Scientist: The target is an endoribonuclease L-PSP family protein, with this sequence: MKTNYINPENMVKPRGYSQAISVKGNHQTIYIGGQNAVDEEGVLVGKGDLKKQTEQVLSNINKILEECHAKLENVVKFNIYLVQGQNPQEGFQVFQEKWKGNINFPTVTVLFISGLGNPDWLVEIDAVAITPE

The starting minibinder is: STPRERAEAIFKEFLKEAGLEGVDENSPRYKMARNLMLNALLDSGAVESDDEAAIDDALMLPSVVILQILQ

Computed backbone of the complex, before any changes:
């Protein structure tokens, strides 16, 4: 497995993300469905609290990764859906703490949306991870 | 210089590097982008270290949104 972080010189220099990531050779690809701020019983964690909800979402993603013998550092793509009206840095700081000290950043998409199926959910995140075979 | 002054300098350099120096500084979009970056840099304390890696860590996700707002 060979991973290349692609940041072309003729584009805006990314700060804390990658423009693209290419992967060649034998590897496992893990597609992680959208996660919301619910515990193992499906109960909302952190009502009205984007930081706590983001922490729970990333915890759920990490549980899925552990089942695949992977880590957050193996994520190559995050899609982040934030309900409008929040201070987005409350959610972003959770990611920043988890990537602290890493030099290899995932590709990311951030969207501000009008709402999720449960109106108390402030964030949804899906992801793609890769590991060596 | 104060932490806020250092964070403002980083924001201005980011705009210069991105070719965004022409955006109206009085516009709501400019103010939103500036506040997002300043909050990220000040909340993390990244400006205290003079460490480019700490700045990159603090700008994870905020930098993406700032470009969406201003481009």
């Amino acid at each position: 497995m060979k991973t290349n972080y692609i940041n072309p010189e003729n584009m805006v220099k990314p700060r804390g993300y990658s423009q693209a990531i290419s992967v060649k050779g034998n590897h496992q690809t893990i597609y992680i469905g959208g996660q919301n701020a619910v515990d193992e019983e499906g109960v909302l964690v952190g009502k009205g609290d984007l930081k706590k909800q983001t922490e729970q979402v990333l915890s759920n993603i990490n549980k899925i990764l552990e089942e695949c013998h992977a880590k957050l550092e193996n994520v190559v793509k995050f899609n982040i859906y934030l309900v409008q009206g929040q201070n987005p840095q409350e959610g972003f700081q959770v990611f920043q703490e988890k990537w602290k000290g890493n030099i290899n950043f995932p590709t990311v998409t951030v969207l501000f949306i009008s709402g999720l199926g449960n109106p108390d959910w402030l964030v949804e995140i899906d992801a793609v991870a890769i590991t060596p075979e | 210089s104060t932490p806020r002054e250092r964070a403002e300098a980083i924001f201005k350099e980011f705009l210069k590097e991105a070719g965004l120096e022409g955006v109206d500084e009085n516009s709501p979009r400019y103010k939103m982008a500036r506040n997002l970056m300043l909050n990220a840099l000040l909340d993390s304390g990244a400006v205290e270290s003079d460490d480019e890696a700490a700045i990159d860590d603090a700008l994870m996700l905020p930098s993406v949104v700032i470009l969406q707002i201003l481009q």

How does it sit?

Colleague: Every structure and effect on binding here is computed, not measured. The binder's loop residues M60 and L61 lie against a hydrophobic target patch that includes F92, F95, W99 and F105. Helix 4 extends the interface to target Y17, V110 and F112, while E52 and D56 in helix 3 form salt bridges with target R15.

Scientist: What happens with D56F and M60H in the binder?

Colleague: Predicted affinity decreases sharply. D56 pairs with target R15, and M60 nestles among target F95, W99 and F105. The mutant has no reliable placement, so I can only infer that removing a charge pair and putting a polar ring in a greasy site is costly.

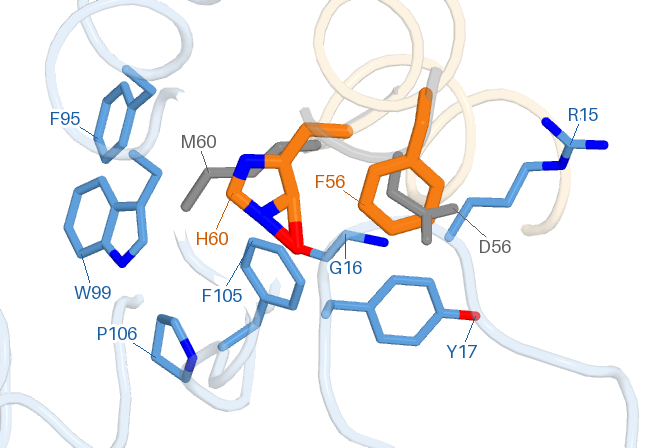
Binder swaps M60H and D56F near target R15, F95, W99 and F105, with old side chains gray, new ones orange and target residues blue. The close-ups each come from a single predicted structure, whose polar contacts are dashed; the description keeps to bonds found in a majority of the models.

Scientist: And D56Y with V65Y?

Colleague: That comes out far behind the start in the prediction. V65 in helix 4 fits against target F92, V110 and F112, where tyrosine may be too bulky, and Y56 cannot keep the salt bridge. With the mutant's pose uncertain, neither swap can be singled out.

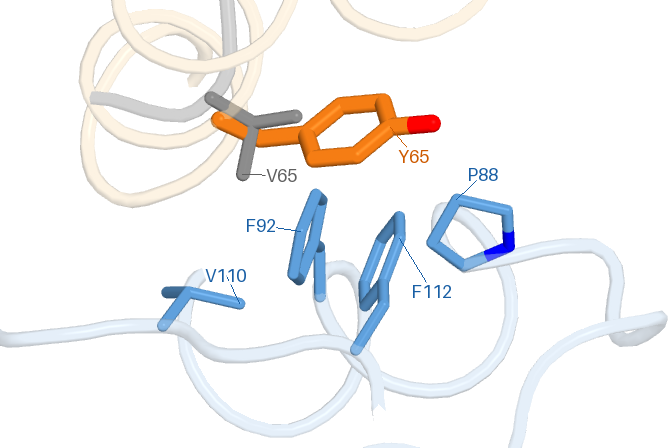
Binder V65Y beside target P88, F92, V110 and F112.

Scientist: What about D43N and D56N?

Colleague: Predicted affinity increases, making this the incumbent, the design that further swaps build on. N56 trades the salt bridge for a hydrogen bond to target R15 and stays against F105. Position 43 in helix 2 loses only a glancing contact with target Q89. Binder E17 and E52 gain salt bridges to target R15 and K13 respectively, so the benefit may come from rearranged charge pairing.

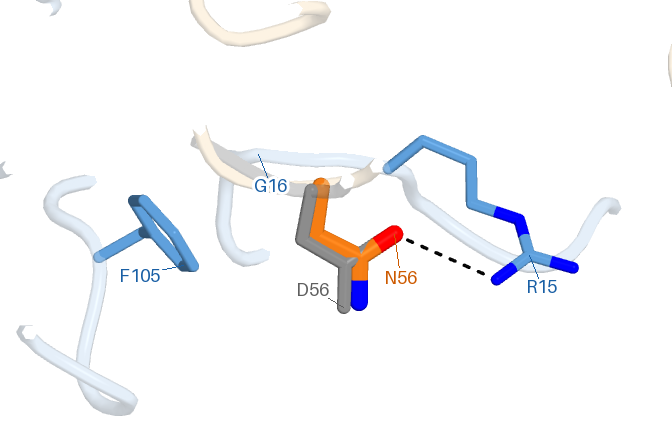
Binder D56N with target R15, G16 and F105.

Scientist: How do A58E and L61F fare?

Colleague: The mutant is inferior by the score. E58 in helix 3 adds a salt bridge to target K100, and F61 reaches target F78 while keeping leucine's partners. But binder M60 loses packing against target F95 and Q96, suggesting that the additions disturb their neighbor.

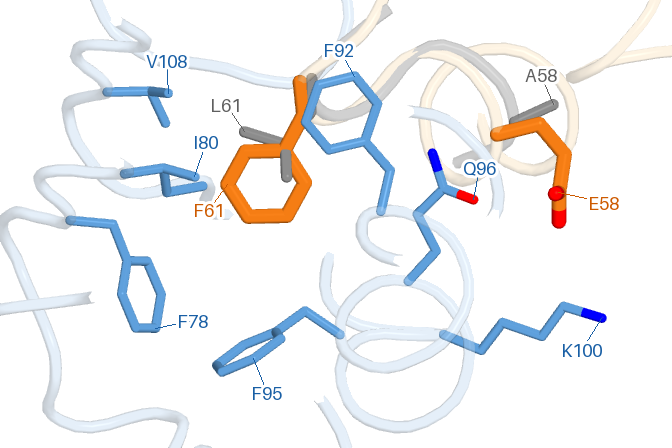
Binder L61F and A58E among target F78, F92, F95, Q96 and K100.

Scientist: Suppose the swaps are F14W and Q68K.

Colleague: They are predicted to be very damaging. W14 in helix 1 still rests on target R15, but K68 in helix 4 loses glutamine's hydrogen bond to the target V110 backbone. Binder E52 and N56 also lose packing with R15, perhaps because the larger ring displaces it.

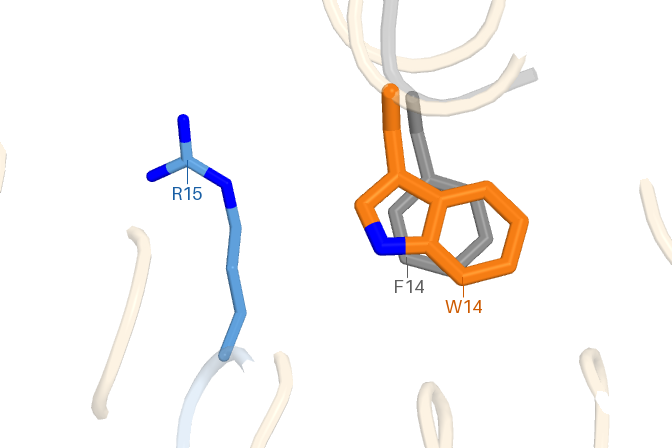
Binder F14W next to target R15.

Scientist: What do A58V and L59I do in helix 3?

Colleague: They are predicted to be tolerated, with no real gain, so the incumbent stays. I59 meets target R15 as leucine does, while V58 loses the backbone hydrogen bond to target Q96, as does binder M60. New packing against target Y17 and V110 may compensate.

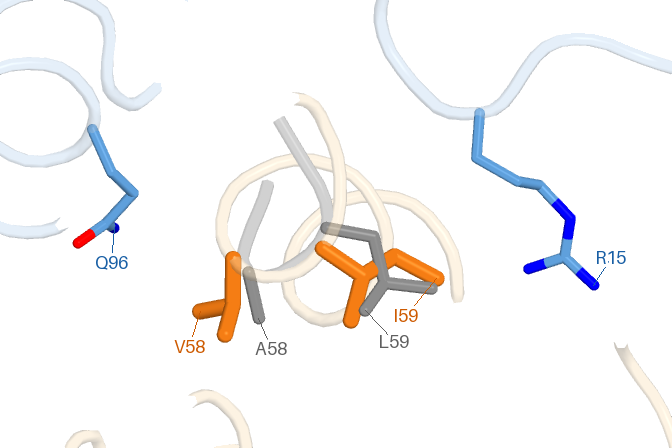
Binder L59I and A58V with target R15 and Q96.

Scientist: And M60F with L61F in the loop?

Colleague: By the model, that mutant is much less likely to bind. Methionine and leucine fit the target's patch around F92 and F95, whereas the paired phenylalanines yield no dependable pose. Hydrophobicity alone seems insufficient; rigid rings may not fit where flexible chains do.

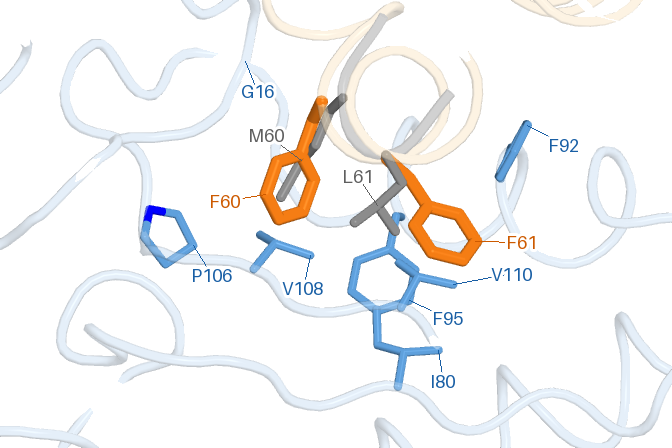
Binder M60F and L61F near target I80, F92, F95 and V108.

Scientist: What comes of D57Q and S63Y?

Colleague: The pair comes out ahead in the prediction and is carried forward. Q57 in helix 3 keeps a hydrogen bond to the target G101 backbone and adds one to that of W99. Y63 in helix 4 gives up serine's backbone bond to target R15 but still lies against it. Glutamine can donate hydrogen bonds, and aromatic rings suit arginine, so either could help.

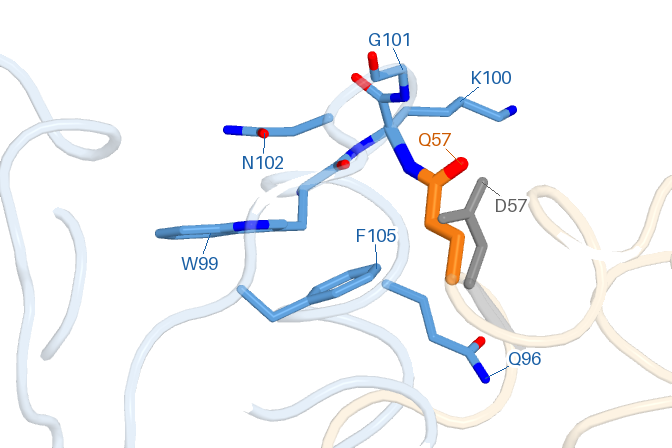
Binder D57Q beside target W99, K100 and G101.

Scientist: How about N56D with V65L?

Colleague: Predicted affinity decreases. D56 regains its salt bridge to target R15, and L65 adds target P88 to valine's partners. Those contacts don't explain the decline, though it agrees with the earlier gain when asparagine replaces aspartate at 56.

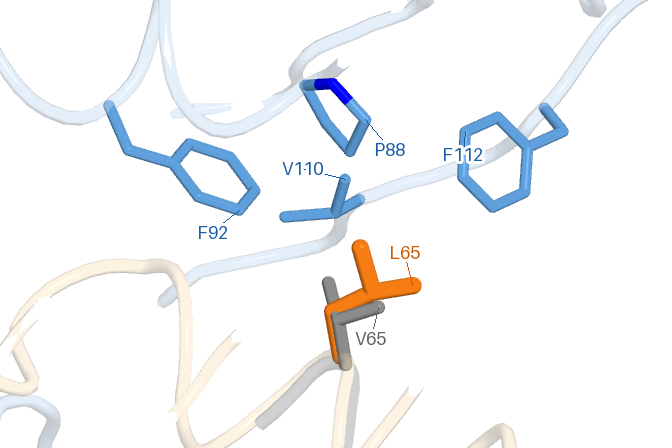
Binder V65L against target P88, F92, V110 and F112.

Scientist: And M60Q with L61Q?

Colleague: This mutant is far inferior by the score. The original side chains cover hydrophobic target residues such as I80, F92 and W99, and with glutamines the binder has no trustworthy placement. Burying polar amides there probably costs hydration without supplying partners.

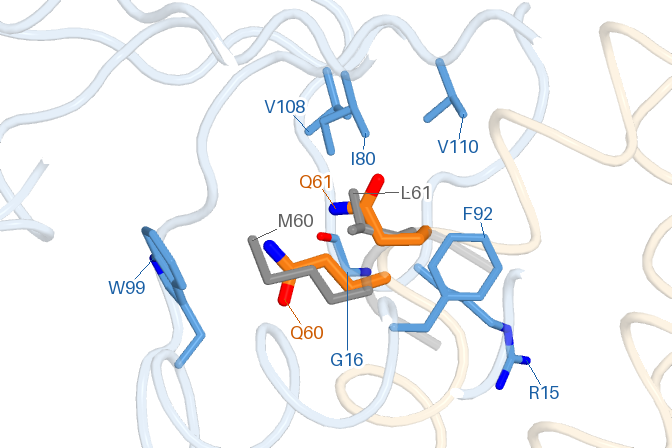
Binder M60Q and L61Q near target I80, F92, W99 and V108.

Scientist: What follows from N43D and Q57N?

Colleague: They are predicted to be advantageous, giving a new incumbent. Position 43 only grazes target Q89 either way. N57 stays against target K100 and bonds to the backbone of Q96 and W99 instead of W99 and G101. The shorter amide may suit that backbone better, although the restored charge at 43 could contribute.

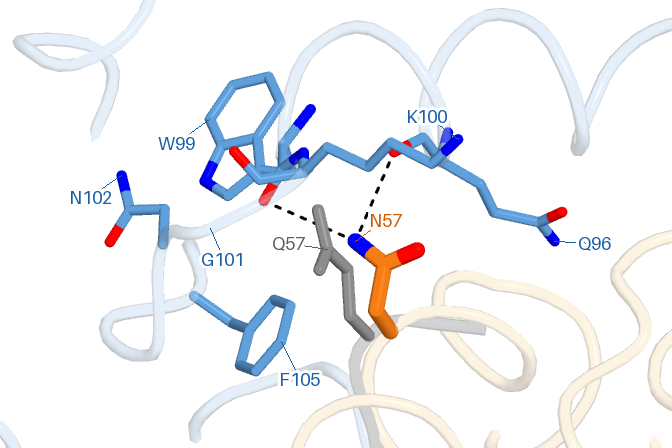
Binder Q57N with target Q96, W99, K100 and G101.

Scientist: What about Y63H and Q68E in helix 4?

Colleague: Predicted affinity decreases greatly. H63 adds contacts with target P14 and Y17 and a bond to the R15 backbone, while position 68 still only brushes target V110. Binder E17 loses its contact with target K13, but the contacts hardly account for so large a drop.

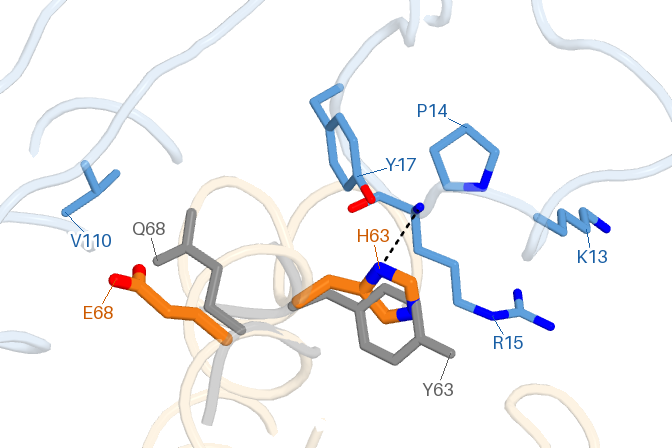
Binder Y63H and Q68E among target P14, R15, Y17 and V110.

Scientist: How does A40K with V64A compare?

Colleague: It falls far behind in the prediction. K40 in helix 2 turns a faint contact with target Q89 into a hydrogen bond to its backbone. A64 in helix 4 keeps target Y17 but no longer reaches V108. A new polar bond may be poor payment for lost hydrophobic packing.

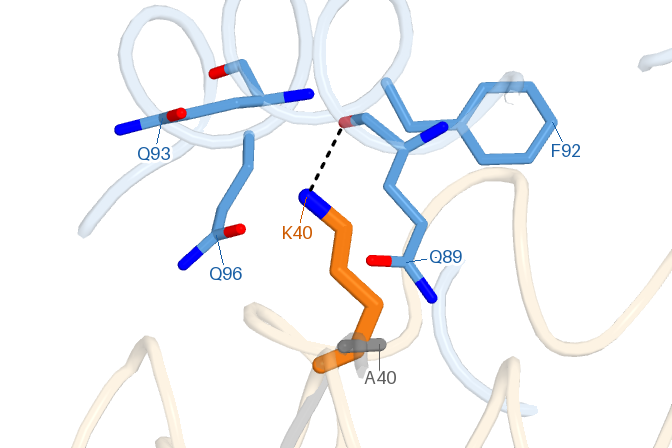
Binder A40K beside target Q89, F92, Q93 and Q96.

Scientist: And N56V with A58H?

Colleague: The model makes binding much less likely. V56 loses the hydrogen bond to target R15, and H58 sits against target G16 and F105 instead of bonding to Q96. Binder E52 also loses its salt bridges, which suggests that helix 3 shifts out of position.

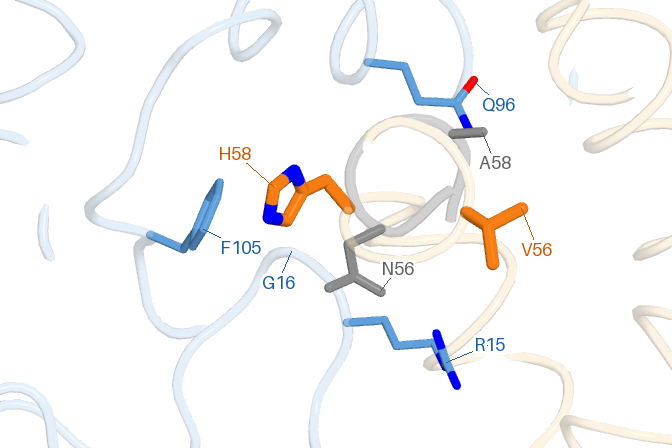
Binder N56V and A58H with target R15, G16, Q96 and F105.

Scientist: What do F14I and L36M change?

Colleague: Predicted affinity is about the same, and the incumbent remains. I14 still leans on target R15, so a ring seems dispensable there. In helix 2, M36 gives up leucine's contact with target F92 and just skims P88.

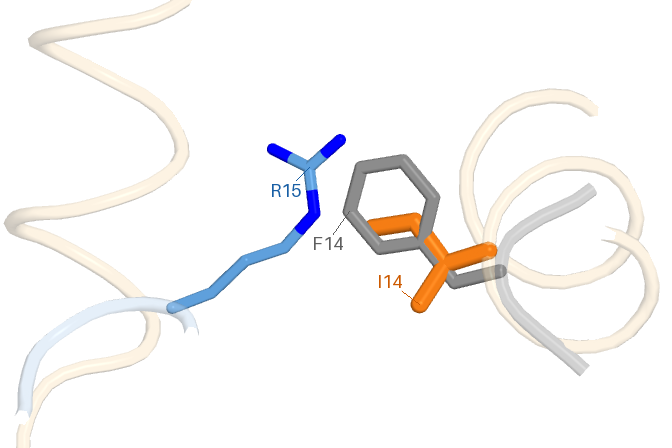
Binder F14I next to target R15.

Scientist: And S44G with A54E?

Colleague: The mutant comes out level in the prediction and isn't kept. Neither position, in helices 2 and 3 respectively, holds a lasting target contact before or after, which probably explains the indifference.

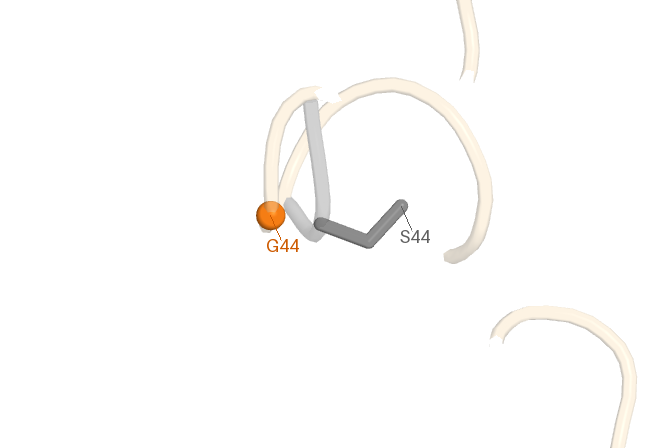
Binder S44G, with no target residue near enough to draw.

Scientist: What happens with N57Q and L67Q?

Colleague: Together they are predicted to be severely damaging. Q57 keeps the bond to the target Q96 backbone but loses that to W99. In helix 4, Q67 exchanges leucine's packing against target V12 for a hydrogen bond to Y17. Since an earlier incumbent carries Q57, I suspect the lost hydrophobic contact more, though neither swap is isolated.

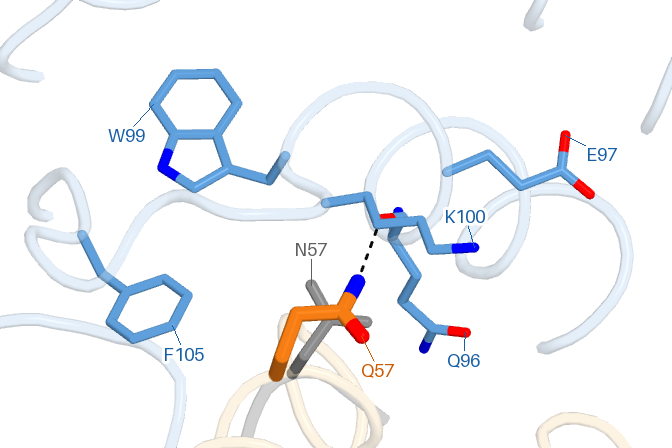
Binder N57Q near target Q96, W99 and K100.

Scientist: How about E17F and M60V?

Colleague: Predicted affinity decreases steeply. F17 in helix 1 loses glutamate's hold on target K13 and R15. V60 keeps target G16 and F105 but falls short of F95, W99 and P106. Both the missing charge and the shorter reach plausibly matter.

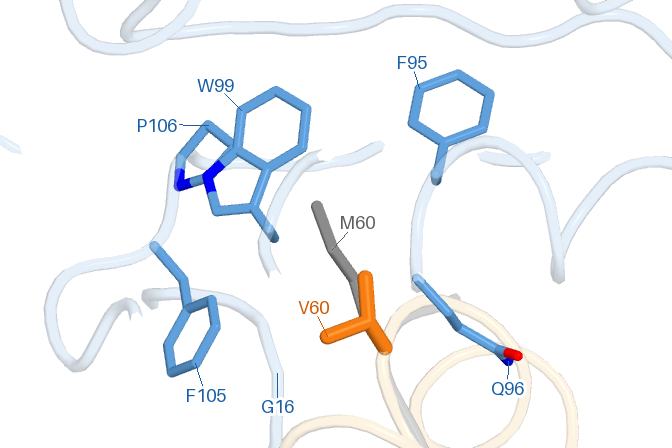
Binder M60V among target G16, F95, W99, F105 and P106.

Scientist: Which design is best overall?

Colleague: The one carrying D56N, D57N and S63Y, with position 43 back to aspartate. It is far superior to the start by the score, and its predicted interface is confident. Its sequence is: STPRERAEAIFKEFLKEAGLEGVDENSPRYKMARNLMLNALLDSGAVESDDEAAINNALMLPYVVILQILQ

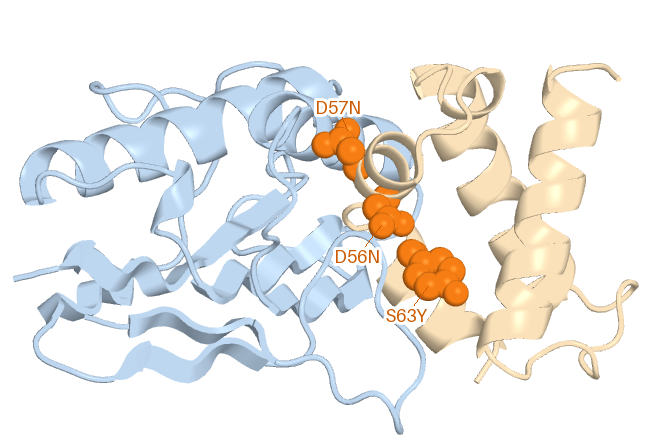
The whole final complex, target pale blue and binder pale orange, with the changed side chains N56, N57 and Y63 as orange spheres.

Scientist: So what does this target want from a binder?

Colleague: The predictions favor a hydrophobic center of flexible M60 and aliphatic L61, extended by V64, V65 and L67 toward target V108, F112 and V12. Around it, they favor neutral amides: N56 for target R15, and N57 for the backbone of target Q96 and W99. Acidic E17 and E52 complement target K13 and R15, Y63 lies against that arginine, and small A58 bonds through its backbone to target Q96.

Because the swaps come in pairs, individual preferences remain inferences. Still, the predictions argue against polar, aromatic or shortened side chains in the central loop, extra bulk at 65, trimming 64, polarity at 67 and charge at 68. They also favor preserving the central fit over adding contacts that disturb it.